The target is a bacterial cyclic-phosphate processing Receiver domain-containing protein, or possibly one domain of it: MTYALFIDDERFPPEDGLSWKIARNARQVEAILTQFGPPGFISFDHDLGDDEPTGHDIAHKLVDGDIGALPGTGYEAGLPLHFRFTVHSQNPVGARNIEALLTRYLEFRKRQTSV

The starting design is a 73-residue minibinder: QRRRRRISKRRLARLFLQELMEDAAENGADDMTQRLINTLQKALKRWAAAGEDAAEAEEEAEEEEEEEEEEQQ

Predicted complex (target, then binder):
Amino acid sequence: MTYALFIDDERFPPEDGLSWKIARNARQVEAILTQFGPPGFISFDHDLGDDEPTGHDIAHKLVDGDIGALPGTGYEAGLPLHFRFTVHSQNPVGARNIEALLTRYLEFRKRQTSV
Amino acid sequence: QRRRRRISKRRLARLFLQELMEDAAENGADDMTQRLINTLQKALKRWAAAGEDAAEAEEEAEEEEEEEEEEQQ
Repeated sequence: MTYALFIDDERFPPEDGLSWKIARNARQVEAILTQFGPPGFISFDHDLGDDEPTGHDIAHKLVDGDIGALPGTGYEAGLPLHFRFTVHSQNPVGARNIEALLTRYLEFRKRQTSV
Repeated sequence: QRRRRRISKRRLARLFLQELMEDAAENGADDMTQRLINTLQKALKRWAAAGEDAAEAEEEAEEEEEEEEEEQQ
């Protein structure tokens, strides 16, 4: 159906039977989105290297793309209807921020598409 | 069933902005919420200037027609 995206500058996804693609930074995230379309599942790290956008920055771009604020980018196709995520970051502030943003947005979006 | 609605991107953005601003008025806005509000306001203003609101209305009408078609069957 769709693929899972693991965003992490060093680590590898679990061996759980999902079709994982790995992005090491924000540039690779956008390249994968452009080439393969939006993933059905993302696992986020926060810290992706010095001077690199964080997983929280990427999560913001994903929301921005889903609402149509980023036309002409790899984010423009948005997120699938049943998109899900998890955060595997060991940075507790970063992990909380990613989870808060995406949970808030996805719960909001779900209310708008429910009958 | 095929009764699910497909909300337009612009309508979704307007509704999310409204929710964020209401929440900020009640609870204050942290930096994350303010960042989202700023992005949404810029996008909506740009779309209104470009006339993209008319395209959004057409998409919404198509979704309603699909719903009516199912009810008539």

The site is largely helical, with the target's hydrophobic Ile67, Leu101, Tyr105 and Phe108 lying among histidines, aspartates and arginines. The binder's first helix meets the target's Asp66, Ile67 and the stretch from Arg104 to Gln112. Its second helix runs from the target's His56 and Leu101 to the loop at Gly68 and Ala69. Every structure and binding effect described here is computed, not measured.

The first mutant changes the binder's lysine 9 to arginine and methionine 32 to glutamate, and is predicted to stabilize the complex greatly. In the first helix, Arg9 gives up lysine's salt bridge with the target's Asp66 but extends its backbone hydrogen bonding to the target's Glu76 and Ala77. In the second, Glu32 hydrogen bonds to the target's His56 and His60, where methionine offered only packing. Either could explain the gain, and both carry forward.

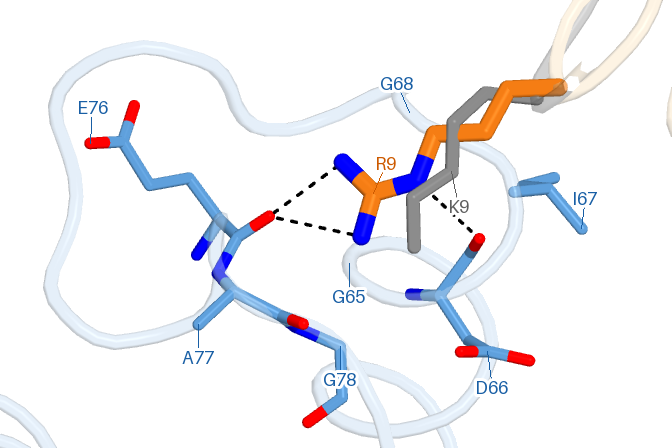
Lysine 9 to arginine, with the old side chain in gray, the new in orange, and target residues including Asp66, Glu76 and Ala77 in blue. In every panel, a dashed line is a polar contact in that particular model; a bond that most other predictions lack is treated as absent in the text.

Alanine 13 to histidine with glutamate 19 to tryptophan, both in the first helix, is expected to hurt badly. Ala13 just grazes the target's Ile67, while Glu19 pairs with its Arg111. The mutant cannot be placed reliably, so crowding and a lost salt bridge are only plausible causes.

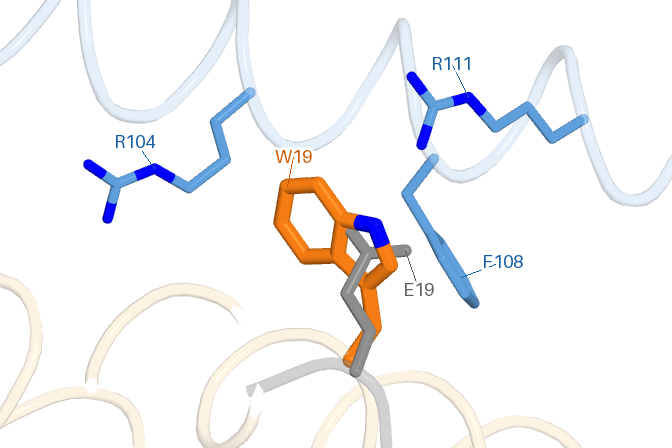
Glutamate 19 to tryptophan, near the target's Arg104, Phe108 and Arg111.

In the second helix, changing alanine 43 to tyrosine and arginine 46 to valine is predicted to destabilize the complex. Tyr43 adds a hydrogen bond to the backbone of the target's Gly68, but Val46 loses arginine's bond to neighboring Ala69, and the binder's Trp47 comes away from Gly68. The losses along this loop seem to outweigh the gain.

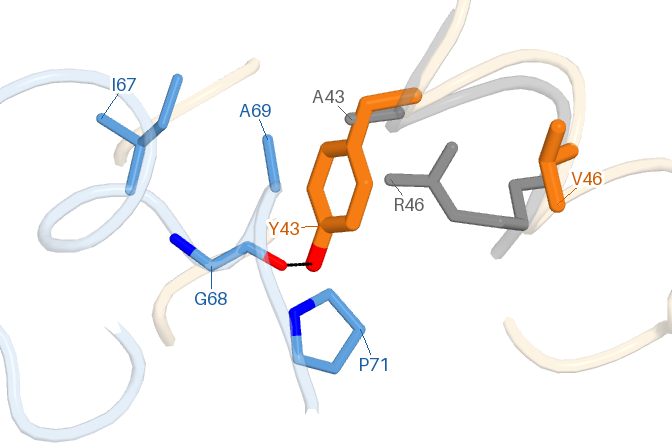
Alanine 43 to tyrosine and arginine 46 to valine, beside the target's Gly68, Ala69 and Pro71.

Strong destabilization is predicted for aspartate 23 to valine with leucine 36 to methionine. Met36 rests on the target's His60 and Leu101 just as leucine does. Uncharged Val23, however, cannot keep the first helix's salt bridge to the target's Arg104, which is the more visible loss, though the two effects are not separated.

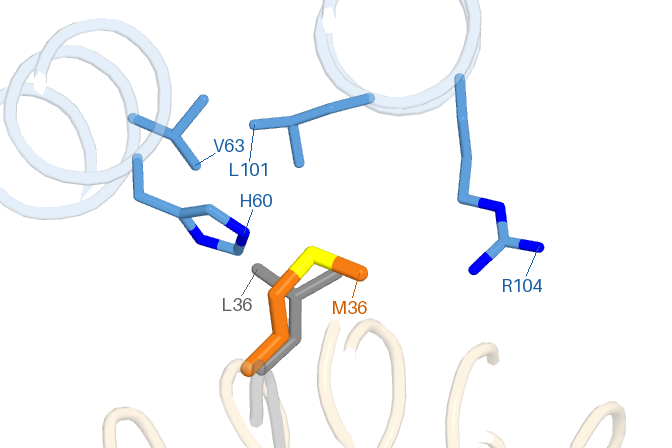
Leucine 36 to methionine, among the target's His60, Val63, Leu101 and Arg104.

Taking glutamate 19 to lysine and glutamate 32 back to methionine is expected to hurt a great deal. Lys19 still lies against the target's Phe108, but replaces the salt bridge to Arg111 with a like charge. Met32 settles on the target's Ala100 and Leu101 without bonding to the histidines. Each helix thus loses a polar attachment.

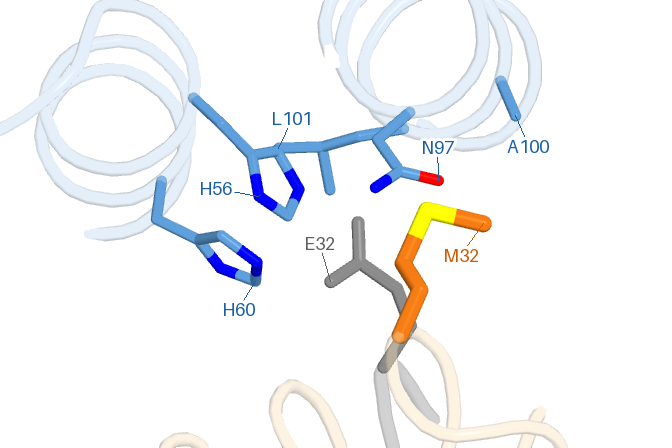
Glutamate 32 to methionine, with the target's His56, His60, Ala100 and Leu101.

Glutamate 32 to leucine with arginine 35 to glutamine is predicted to destabilize the complex severely. In the best design so far, these second-helix residues bond to the target's histidines and form a salt bridge with its Asp57, respectively. Removing both charges may undo that patch, but no dependable pose emerges to confirm it.

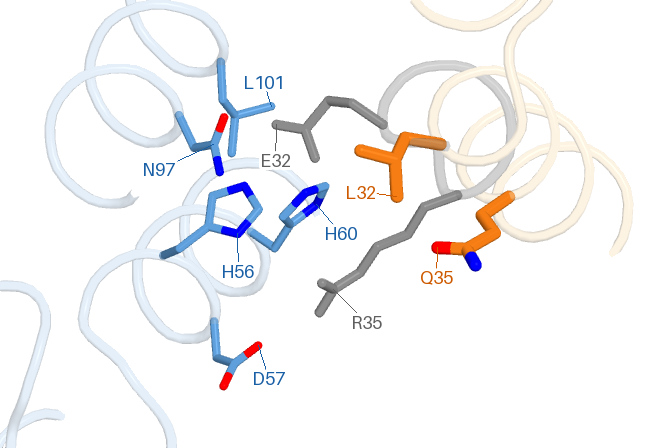
Glutamate 32 to leucine and arginine 35 to glutamine, overlaid on the earlier design's pose near the target's His56, Asp57 and His60.

At the same positions, glutamate 32 to glutamine with arginine 35 to histidine is expected to hurt. Gln32 keeps a hydrogen bond to the target's His56 and swaps His60 for the backbone of Asn97. His35 still touches the target's His60 but, being shorter and mostly neutral, loses the Asp57 salt bridge. The binder's Arg46 also loses its backbone bond, which may add to the cost.

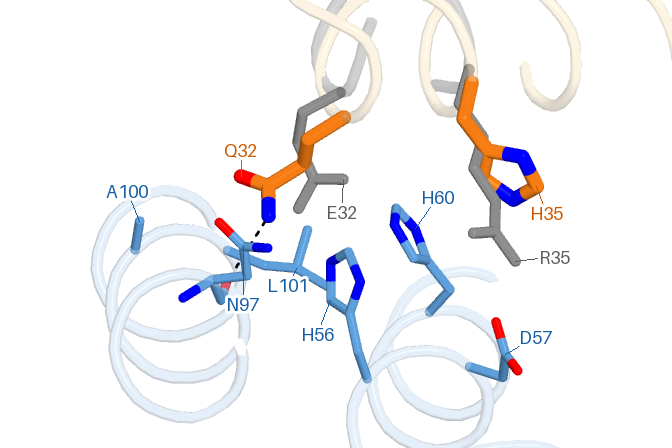
Glutamate 32 to glutamine and arginine 35 to histidine, with the target's His56, Asp57, His60 and Asn97.

A mutant carrying arginine 9 to proline and alanine 43 to lysine is predicted to destabilize the complex sharply. Proline cannot reproduce Arg9's hydrogen bonds to the target's backbone, and lysine brings length and charge where alanine sits against the target's Ala69. Both explanations are inferences, since the mutant's placement is uncertain.

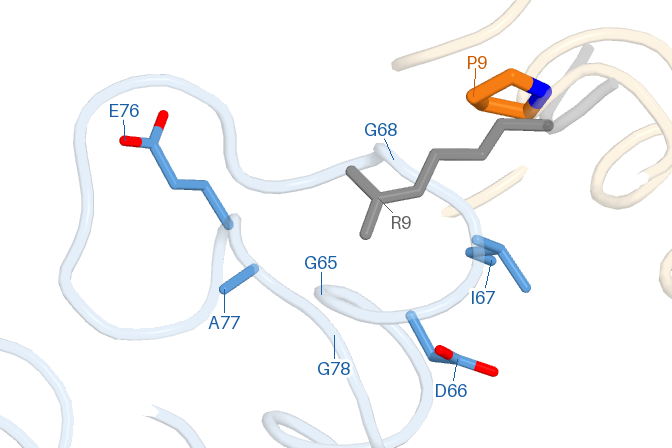
Arginine 9 to proline, near the target's Asp66, Glu76 and Ala77.

Leucine 12 to isoleucine with leucine 15 to serine is expected to hurt. Both first-helix positions still touch the target's Phe108, and Ile12 still reaches its Gln112, so the contacts do not explain the result. Both replacements favor a helix less than leucine does, which might contribute.

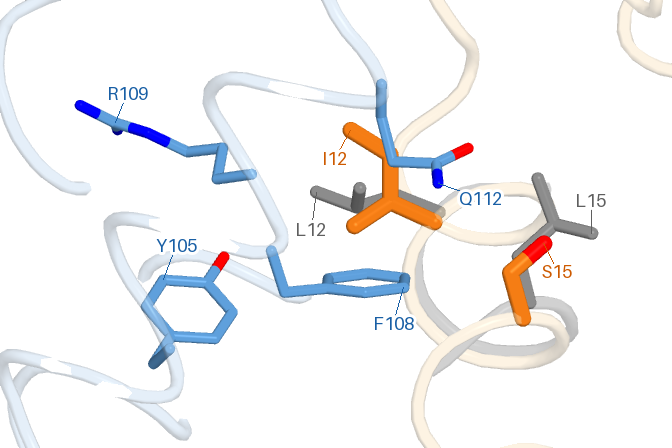
Leucine 12 to isoleucine and leucine 15 to serine, beside the target's Phe108 and Gln112.

In the second helix, changing threonine 39 to serine and leucine 40 to alanine is expected to help. Ser39 hydrogen bonds to the target's Asp64, which threonine only leans on, while Ala40 nearly lets go of the target's Ile67. Elsewhere, the binder's Arg6 gains a backbone bond to the target's Leu79, and the binder's Arg9 loses some of its own. A better polar match to Asp64 may be part of the benefit. This becomes the best design so far.

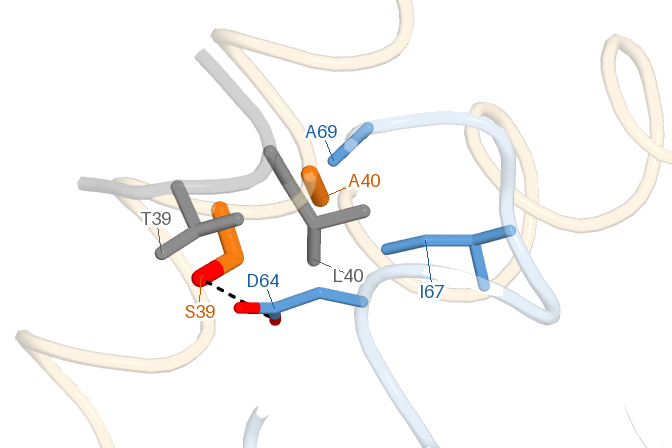
Threonine 39 to serine and leucine 40 to alanine, with the target's Asp64, Ile67 and Ala69.

Destabilization is predicted for arginine 6 to proline with leucine 36 to proline. In the binder's opening loop, Pro6 touches the target's Thr113 but gives up arginine's salt bridge to Asp66 and bond to Leu79. Pro36 loses most of leucine's packing against the target's His60, Leu101 and Arg104, and may also strain the second helix.

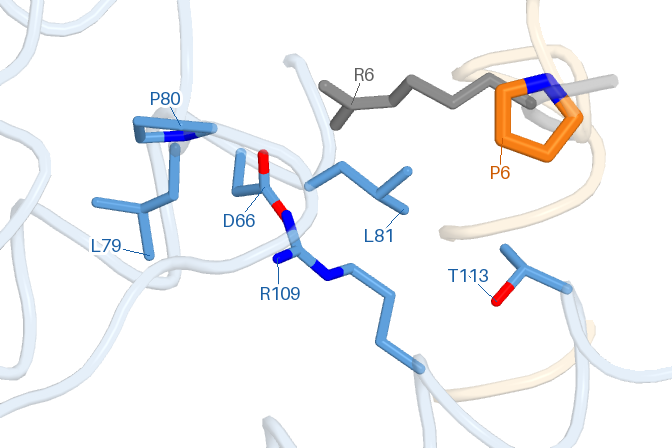
Arginine 6 to proline, near the target's Asp66, Leu79, Arg109 and Thr113.

Glutamate 32 to histidine with lysine 42 to leucine is expected to make little difference. His32 only brushes the target's His56 and Asn97, Leu42 keeps lysine's contact with the target's Ala69, and the binder's Glu19 gains packing on the target's Phe108. Glu32's hydrogen bonds therefore look dispensable here, or their loss is offset. Neither mutation is kept.

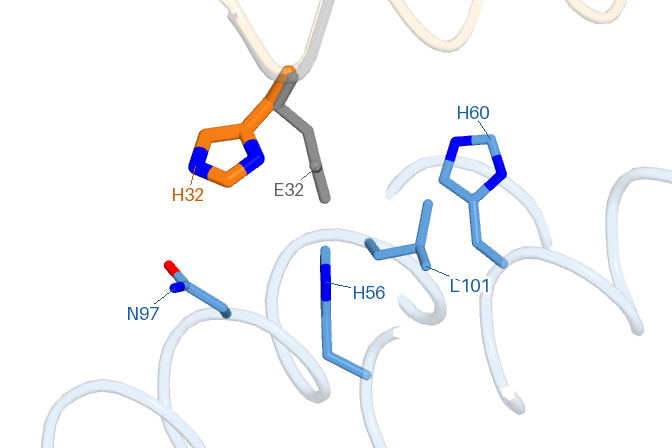
Glutamate 32 to histidine, with the target's His56, His60, Asn97 and Leu101.

Changing arginine 4 to valine and alanine 13 to tyrosine is predicted to destabilize the complex greatly. Arg4, in the opening loop, touches the target's Val115, and Ala13 lies near its Ile67. The mutant has no trustworthy pose. As with histidine earlier, a ring at position 13 may be too large, though neither was tried alone.

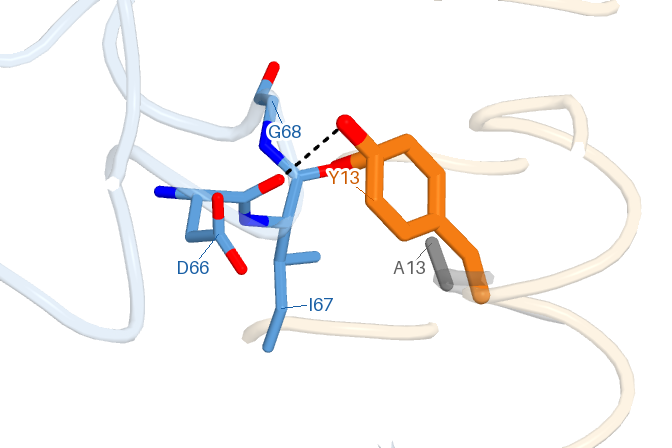
Alanine 13 to tyrosine, beside the target's Asp66, Ile67 and Gly68.

Phenylalanine 16 to isoleucine with glutamate 32 to threonine is expected to hurt severely. In the first helix, Ile16 still meets the target's Tyr105 and Phe108, but has no ring to set against theirs. Thr32 trades the histidine bonds for contact with the target's Leu101 and Arg104, and the binder's Arg35 loses its salt bridge to the target's Asp57. The damage may be spread across both helices.

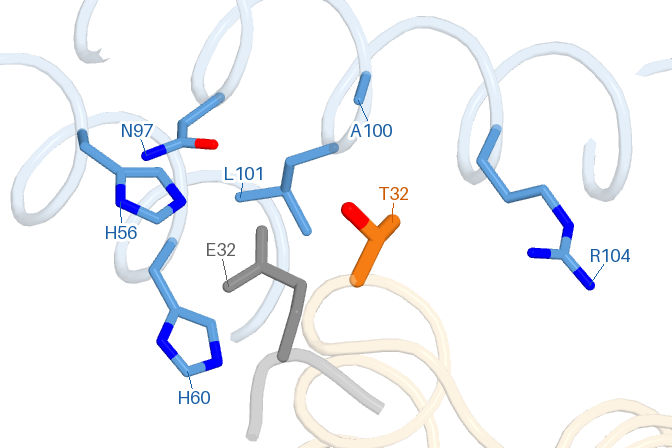
Glutamate 32 to threonine, among the target's His56, His60, Leu101 and Arg104.

For arginine 4 to tyrosine with phenylalanine 16 to aspartate, the prediction is a far less stable complex. Tyrosine replaces the residue touching the target's Val115, while aspartate would put a charge against the target's Tyr105 and Phe108. Burying that charge is probably costly, but the mutant's position is too uncertain to show new contacts.

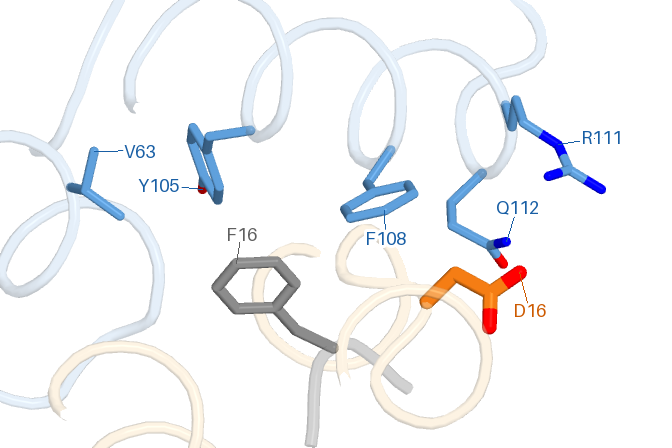
Phenylalanine 16 to aspartate, near the target's Val63, Tyr105 and Phe108.

Arginine 9 to leucine with alanine 43 to tryptophan is expected to hurt greatly. Leu9 loses the hydrogen bond to the target's Glu76 backbone and only skims Asp66 through Gly68, while the binder's Arg6 loses its bond to the target's Leu79. Trp43, like tyrosine before it, gains a bond to the target's Gly68 backbone, apparently too little to compensate.

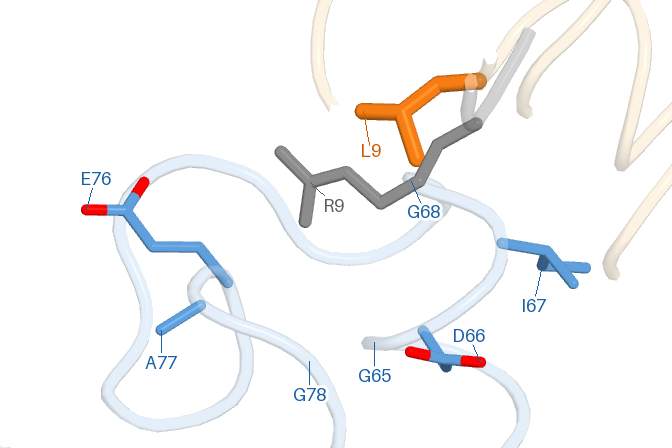
Arginine 9 to leucine, with the target's Asp66, Ile67, Gly68 and Glu76.

In the second helix, arginine 46 to isoleucine with tryptophan 47 to phenylalanine is predicted to stabilize the complex. Both positions give up hydrogen bonds to the target's backbone. Ile46 keeps the packing on the target's Ala69 and Pro71, a nonpolar surface that plausibly suits it, while Phe47 makes only glancing contact. The gain may be indirect: the binder's Arg9 recovers its bonds to the target's Asp66 and Ala77, and the binder's Phe16 now reaches the target's Ile67. Both mutations are kept.

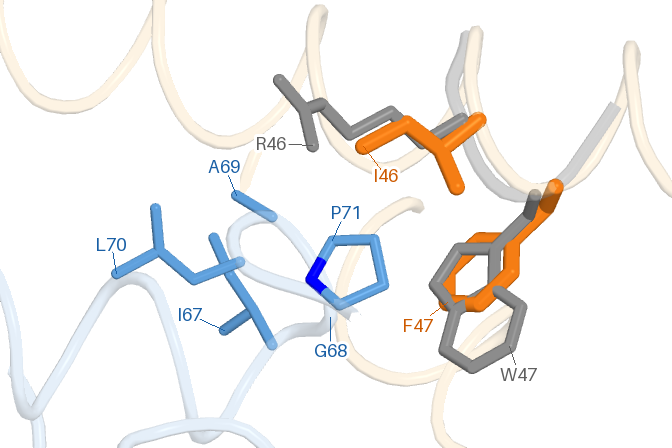
Arginine 46 to isoleucine and tryptophan 47 to phenylalanine, along the target's Ile67 through Pro71.

That mutant is the best design overall: QRRRRRISRRRLARLFLQELMEDAAENGADDETQRLINSAQKALKIFAAAGEDAAEAEEEAEEEEEEEEEEQQ

It carries lysine 9 to arginine, methionine 32 to glutamate, threonine 39 to serine, leucine 40 to alanine, arginine 46 to isoleucine and tryptophan 47 to phenylalanine. Together they are predicted to stabilize the complex greatly relative to the start, and the interface is modelled with confidence.

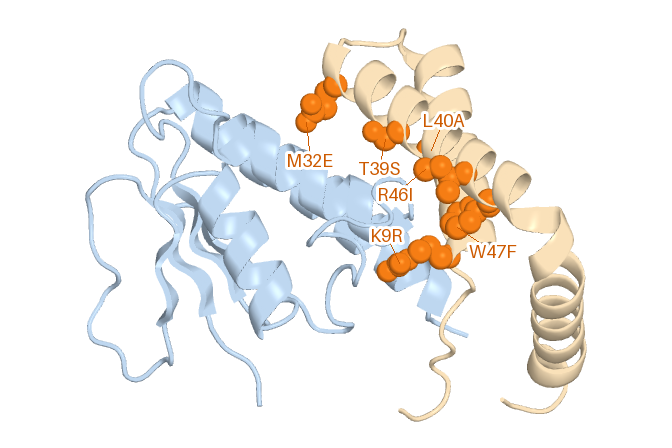
The final complex, with the target in pale blue, the binder in pale orange, and side chains that differ from the start as orange spheres.

Because the mutations come in pairs, preferences at single positions remain inferences. The predictions favor a hydrophobic center, with the binder's Leu12, Leu15 and aromatic Phe16 around the target's Phe108, and the binder's Leu36 on the target's His60 and Leu101. Around it they favor matched charges: acidic binder residues at 19 and 23 for the target's Arg111 and Arg104, and arginine at 35 for its Asp57. They also favor arginine at 9 to bond with the target's backbone, serine at 39 for its Asp64 alongside alanine at 40, and isoleucine at 46 for its Ala69 and Pro71 alongside phenylalanine at 47. Glutamate at 32 suits the target's histidines, though histidine there appears tolerated.

The predictions disfavor designs that put bulky residues at binder positions 13 or 43, remove the salt bridges at 19, 23 or 35, replace the ring at 16, or introduce proline into the contacting helices.